# Fitting a nanobody to the strands of a CoA ligase

This site on Staphylococcus O-succinylbenzoic acid-CoA ligase mixes hydrophobic side chains, charged groups and exposed strand backbone. A nanobody has to cover the greasy parts without leaving the polar ones buried and unpaired. All structures and binding outcomes here come from prediction, and none has been measured.

Target, possibly a single domain: MVGENIYPYQIESIAKQYTTIEDALCIGIKDDVWGEVPCLYYVAQEEIQELDLKDYLEQHLAKYKVPKVYRRVQALPYTSTGKLQRNQFKS

Starting nanobody: QVQLQESGGGLVQAGGSLRLSCAASGSLDGIIAMGWYRQAPGKQRELVAAINFDGITAYANSVKGRFTISRDNAANTVYLQMNSLKPEDTAVYYCNVKRVVSIGRTRDYWGQGTQVTVSS

The predicted pose of the binder on its target:
Amino acid sequence: MVGENIYPYQIESIAKQYTTIEDALCIGIKDDVWGEVPCLYYVAQEEIQELDLKDYLEQHLAKYKVPKVYRRVQALPYTSTGKLQRNQFKS
Amino acid sequence: QVQLQESGGGLVQAGGSLRLSCAASGSLDGIIAMGWYRQAPGKQRELVAAINFDGITAYANSVKGRFTISRDNAANTVYLQMNSLKPEDTAVYYCNVKRVVSIGRTRDYWGQGTQVTVSS
């Protein structure tokens, strides 16, 4: 088995089981001061309180895996063939 | 959209103390860090202190041991306790928020500033 660290996919899968979340993406943002900042982006009709979502994820993930930064978005960037475009966030 | 309201500035004698407050409102999901910068006339705006999503702090060397940043996450408010003030600390102090605004992108938001004047 060769590949990427798969626990971002674990976080996304668990987040999508939250009743109001339609889709989710967990990736990091590089910051010159704070290093790599893990962020959970989620698609939902309304913003979810960060504490509620964090508490939910803590029930299903080891504490160190739980993201600290949460951002609601309107859509995730899929290709026309339905693939999630994770690579566009590396530049 | 993030709005920042600073308070607590003023005139103080050298050796004195001030406490700055900054309350954030508006769209507050995705905050990476909150903090304080300062700018004296004719100088570049410089970091004073910041606190991130994990509560880790960063300080300018010139204020270490004298200034303390803290954050009230429930109130979305950041505080700067400024002790042992020196005339060199005289500046306009700006509250700053760094926030994720879209996937992979951040933005800095700024308050209008509050004047701190330290007389000798």

Numbering is sequential along each chain, with no antibody scheme. Each round mutates the parent sequence, the best nanobody so far.

## Round 1

Gly30Met + Ala33Val is computed to be strongly unfavorable. In the parent's CDR1, Gly30 pairs backbone to backbone with target Tyr70, and Ala33 rests against target Trp34. The variant cannot be placed reliably, so crowding at either spot is only a guess.

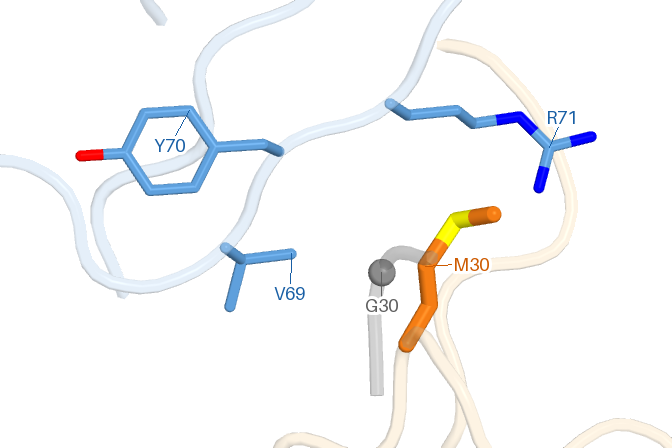
Gly30Met beside target Val69, Tyr70 and Arg71, with the old residue gray, the new one orange and the target blue. Throughout, dashed lines are the polar contacts of just the one model drawn; the description keeps to bonds found in a majority of the models.

## Round 2

Ile31Arg + Arg99Ala brings a large predicted loss. Binder Ile31 only grazes target Val69, and removing Arg99 from CDR3 should ease repulsion from target Arg71. Those contacts do not explain the result, and no trustworthy complex emerges.

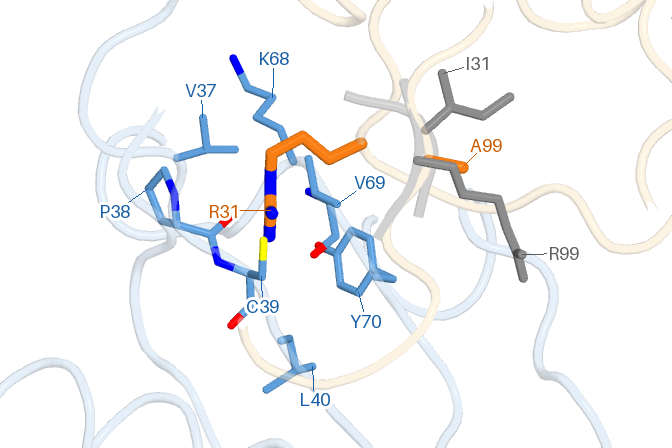
Ile31Arg + Arg99Ala overlaid on the parent pose, near target Val37, Lys68 and Val69.

## Round 3

With Gly30Pro + Ile51Pro, the modelled interface deteriorates badly, leaving the binding mode uncertain. Binder Ile51 hardly reaches target Trp34, so backbone disruption seems likelier than lost packing: each proline removes an amide hydrogen and restricts the chain.

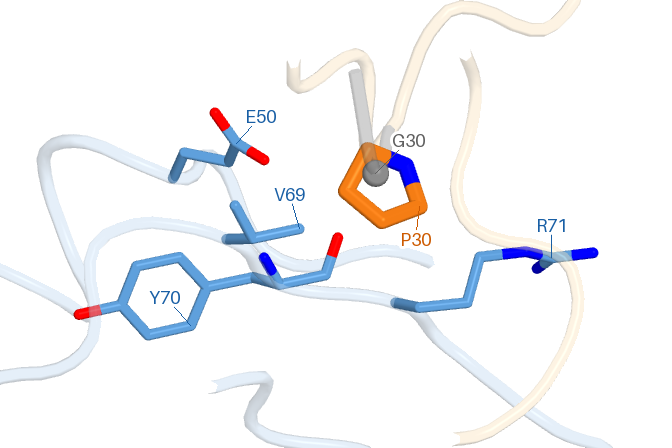
Gly30Pro overlaid on the parent pose, beside target Val69, Tyr70 and Arg71.

## Round 4

Asn52Tyr + Val100Trp is expected to hurt. The nanobody docks differently. In CDR2, residue 52 leaves target Trp34 for Ile29 and the Lys30 backbone, while CDR3 residue 100 trades target Ile29, Tyr41 and Arg71 for Leu25, Leu76, Pro77 and Tyr78. The original seats may be too small for these rings.

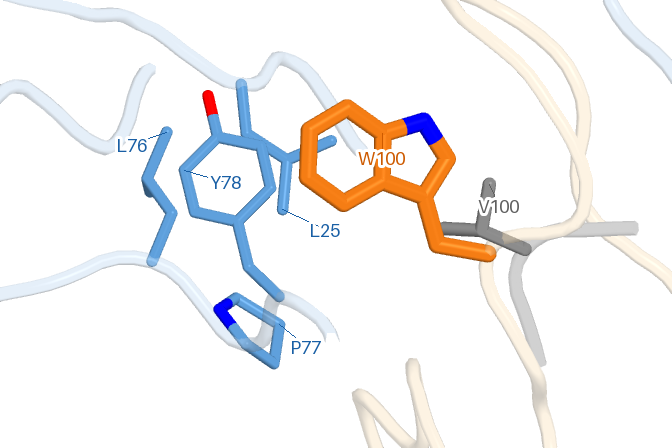
Val100Trp with the parent overlaid on the new pose, among target Leu25, Leu76, Pro77 and Tyr78.

## Round 5

Val100Leu + Ser102Asn is computed to be favorable and becomes the parent sequence. Leu100 keeps valine's contacts and adds target Cys39 and Val69, suggesting that one more carbon fills this hydrophobic patch better. Binder Asn102 also gains a backbone hydrogen bond with target Tyr41, so either mutation could be responsible.

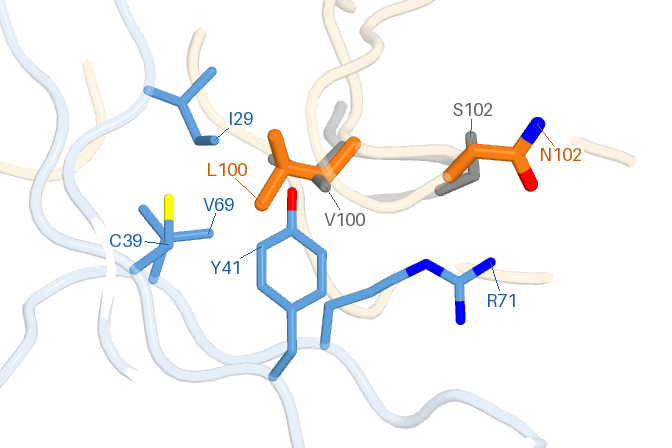
Val100Leu + Ser102Asn with target Ile29, Cys39, Tyr41, Val69 and Arg71.

## Round 6

Ala33Val + Ala58Ser + Leu100Pro gives a large predicted loss, with no dependable placement. Both binder alanines lie against target Trp34, where branching or a hydroxyl may fit poorly. Proline could also cost Leu100 its reach and its backbone hydrogen bond with target Arg71.

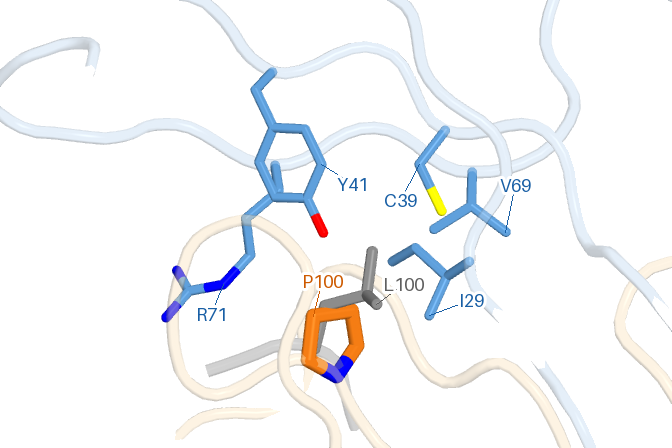
Leu100Pro among target Cys39, Tyr41, Val69 and Arg71.

## Round 7

Gly30Pro + Phe53Trp is expected to hurt severely. Pro30 touches target Val69 and Arg71 but loses the backbone pairing with Tyr70, and neighboring binder Asp29 loses its salt bridge to target Arg71. In CDR2, Trp53 exchanges target Pro38 for Trp34. The new packing apparently cannot replace CDR1's polar anchoring.

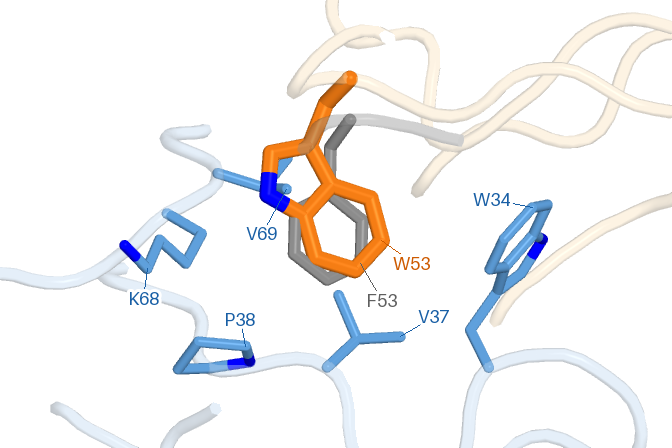
Phe53Trp with target Trp34, Val37, Pro38, Lys68 and Val69.

## Round 8

For Asn52Lys + Phe53Trp, the predicted loss is large, and the model settles on no convincing complex. Lysine may force a charge against target Trp34, where neutral Asn52 sits. Tryptophan may also strain the space Phe53 occupies beside target Val37, Pro38, Lys68 and Val69.

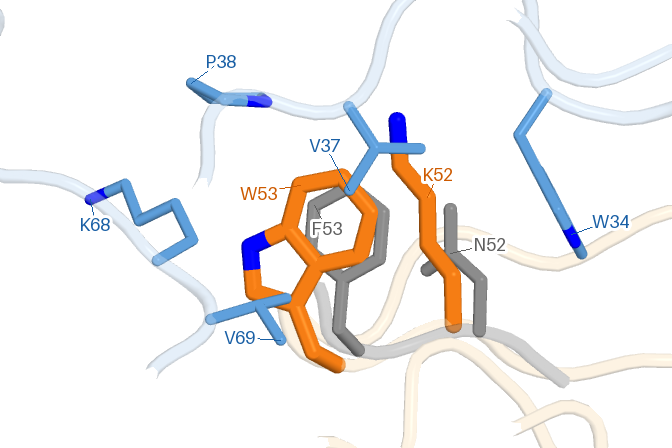
Asn52Lys + Phe53Trp near target Trp34, Val37 and Lys68.

## Round 9

Asn52Phe + Asp54Arg + Arg99Asp is computed to be highly unfavorable. Binder Asp54 forms a salt bridge with target Lys68, which arginine would turn into repulsion. Any attraction between Asp99 and target Arg71 seems insufficient, though without a reliable structure the three effects remain conjecture.

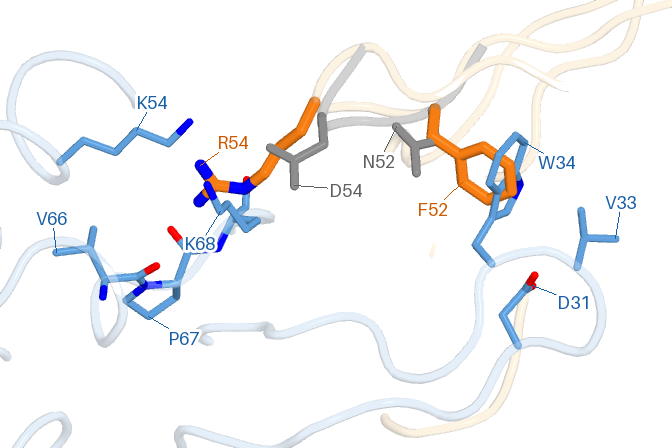
Asn52Phe + Asp54Arg overlaid on the parent pose, near target Asp31, Trp34 and Lys68.

## Round 10

With Ile31Tyr + Ile103Leu + Gly104Asn, the modelled interface deteriorates sharply. Binder Ile103 spans target Leu25, Tyr41, Val73, Leu76, Pro77 and Phe89, whereas leucine retains only the aromatics. That lost packing may outweigh Asn104's new contacts with target Phe89 and the Gln88 backbone. Binder residue 31 stays peripheral.

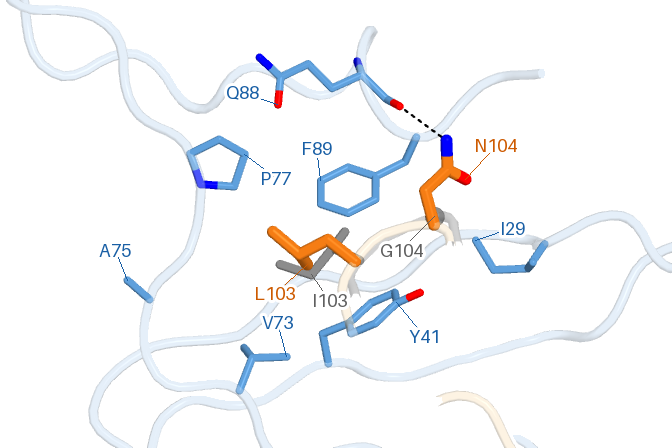
Ile103Leu + Gly104Asn with target Tyr41, Val73, Gln88 and Phe89.

## Round 11

Phe53Tyr + Val101Phe + Gly104Pro yields a predicted gain, and all three carry forward. Tyr53 keeps its ring against target Val37, Lys68 and Val69. Phe101 loses a backbone hydrogen bond with target Arg71 and touches little, while Pro104 trades one with target Tyr41 for contact with Phe89. Proline may usefully stiffen CDR3, but its contribution is not isolated.

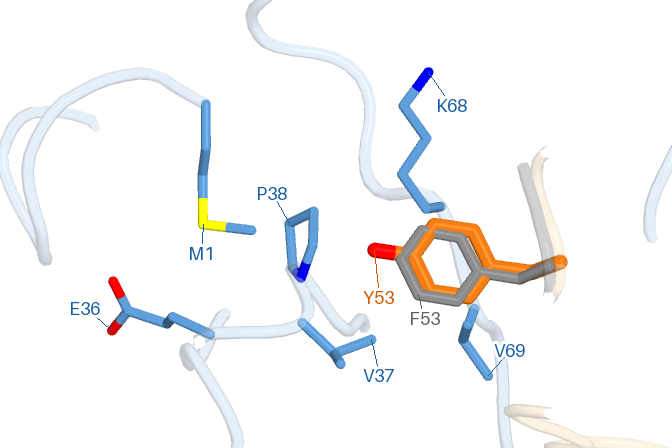
Phe53Tyr beside target Val37, Pro38, Lys68 and Val69.

## Round 12

With Phe101Arg + Arg105Ser, the modelled interface improves, and both join the parent sequence. Two marginal positions now engage: Arg101 makes a backbone hydrogen bond with target Tyr41, and Ser105 meets target Phe89. Binder Ile103 gives up packing against target Leu25 and Tyr41 for a backbone bond with the latter, and Pro104 reaches target Ile27. This looks like a resettling of the whole loop.

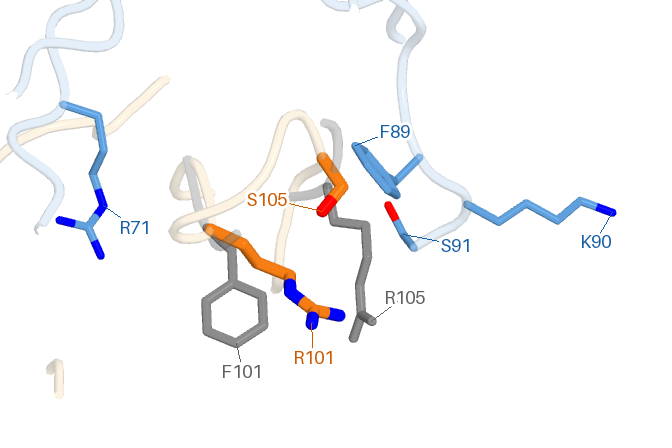
Phe101Arg + Arg105Ser with target Arg71, Phe89, Lys90 and Ser91.

## Round 13

Arg101Asp + Ser105Met is computed to be unfavorable. Asp101 loses the bond with target Tyr41, Met105 leaves target Phe89, and binder Ile103 reverts to its earlier packing. The reversal supports the idea that the parent's loop arrangement matters.

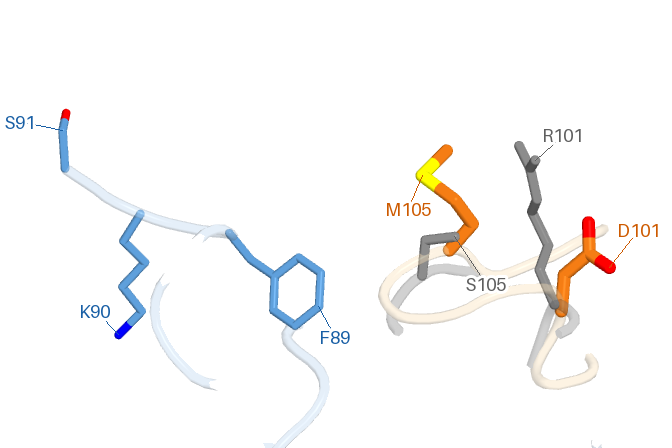
Arg101Asp + Ser105Met with target Phe89, Lys90 and Ser91.

## Round 14

Gly30Trp + Arg101Tyr + Thr106Glu is expected to hurt greatly, and its docking is unresolved. All three positions make backbone hydrogen bonds in the parent, with target Tyr70, Tyr41 and Ser91 respectively. The new side chains plausibly obstruct those close approaches.

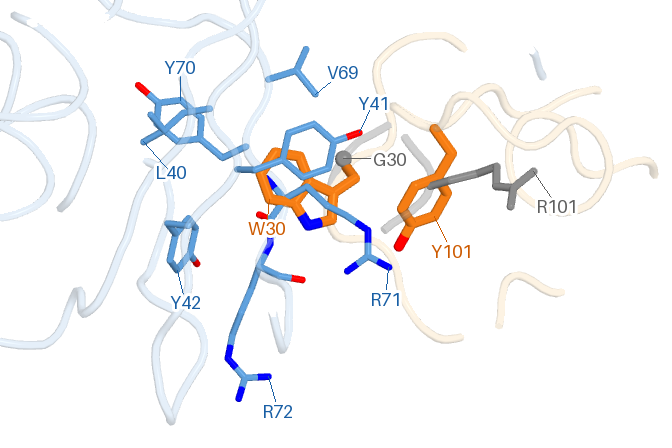
Gly30Trp + Arg101Tyr overlaid on the parent pose, near target Tyr41, Tyr70 and Arg71.

## Round 15

Asn52Val + Lys98His + Leu100Ile produces a large predicted loss and no credible complex. Histidine, shorter and mostly neutral, probably cannot maintain Lys98's salt bridge with target Asp31. The other mutations add branching next to the backbone, which may disturb packing around target Trp34 and Cys39.

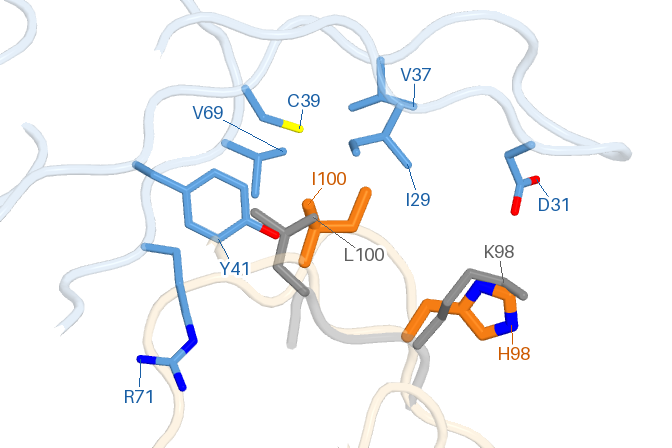
Lys98His + Leu100Ile overlaid on the parent pose, with target Asp31, Cys39 and Tyr41.

## Round 16

Ile56Arg + Pro104Leu is computed to be very unfavorable. Leu104 still touches target Ile27 and Phe89 but loses proline's backbone pairing with Phe89. Arg56 stays on target Trp34, yet binder Ala58 leaves that ring and Asp54 loses packing against target Lys68. Both loops appear to loosen.

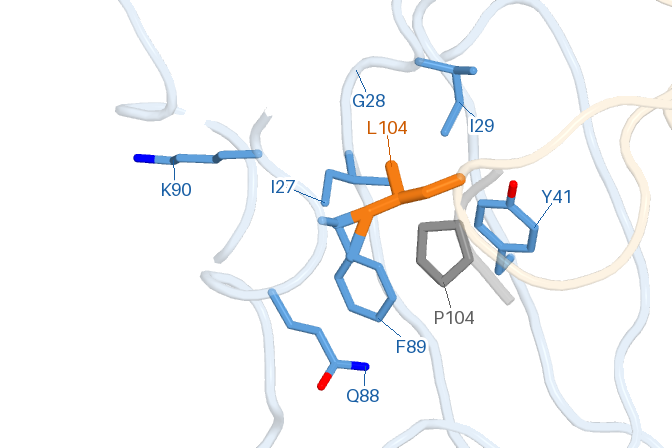
Pro104Leu among target Ile27, Ile29, Tyr41 and Phe89.

## What this target wants

The best design comes from round 12 and is predicted to be far better than the start. It carries Phe53Tyr + Val100Leu + Val101Arg + Ser102Asn + Gly104Pro + Arg105Ser.

Final nanobody: QVQLQESGGGLVQAGGSLRLSCAASGSLDGIIAMGWYRQAPGKQRELVAAINYDGITAYANSVKGRFTISRDNAANTVYLQMNSLKPEDTAVYYCNVKRLRNIPSTRDYWGQGTQVTVSS

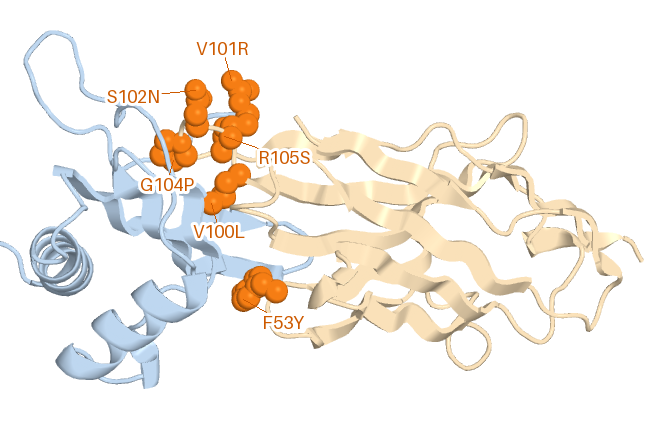
The final complex, with the target pale blue, the binder pale orange and side chains that differ from the start as orange spheres.

In CDR3, the predictions favor a medium aliphatic side chain, Leu100, against target Cys39, Tyr41 and Val69. They also favor a loop that hydrogen bonds with target Tyr41 through Arg101 and Ile103, then lays compact Pro104 and Ser105 against target Phe89.

Elsewhere they favor Gly30 paired with target Tyr70, a single aromatic ring at binder position 53, and small Ala33, Asn52 and Ala58 around target Trp34. Binder Asp29, Asp54 and Lys98 supply opposite charges for target Arg71, Lys68 and Asp31.

The predictions disfavor replacing binder Gly30 or Asn52, breaking those salt bridges, and placing tryptophan at 53 or 100 or proline at 100. Because every mutation arrives with others, each preference remains an inference from combinations.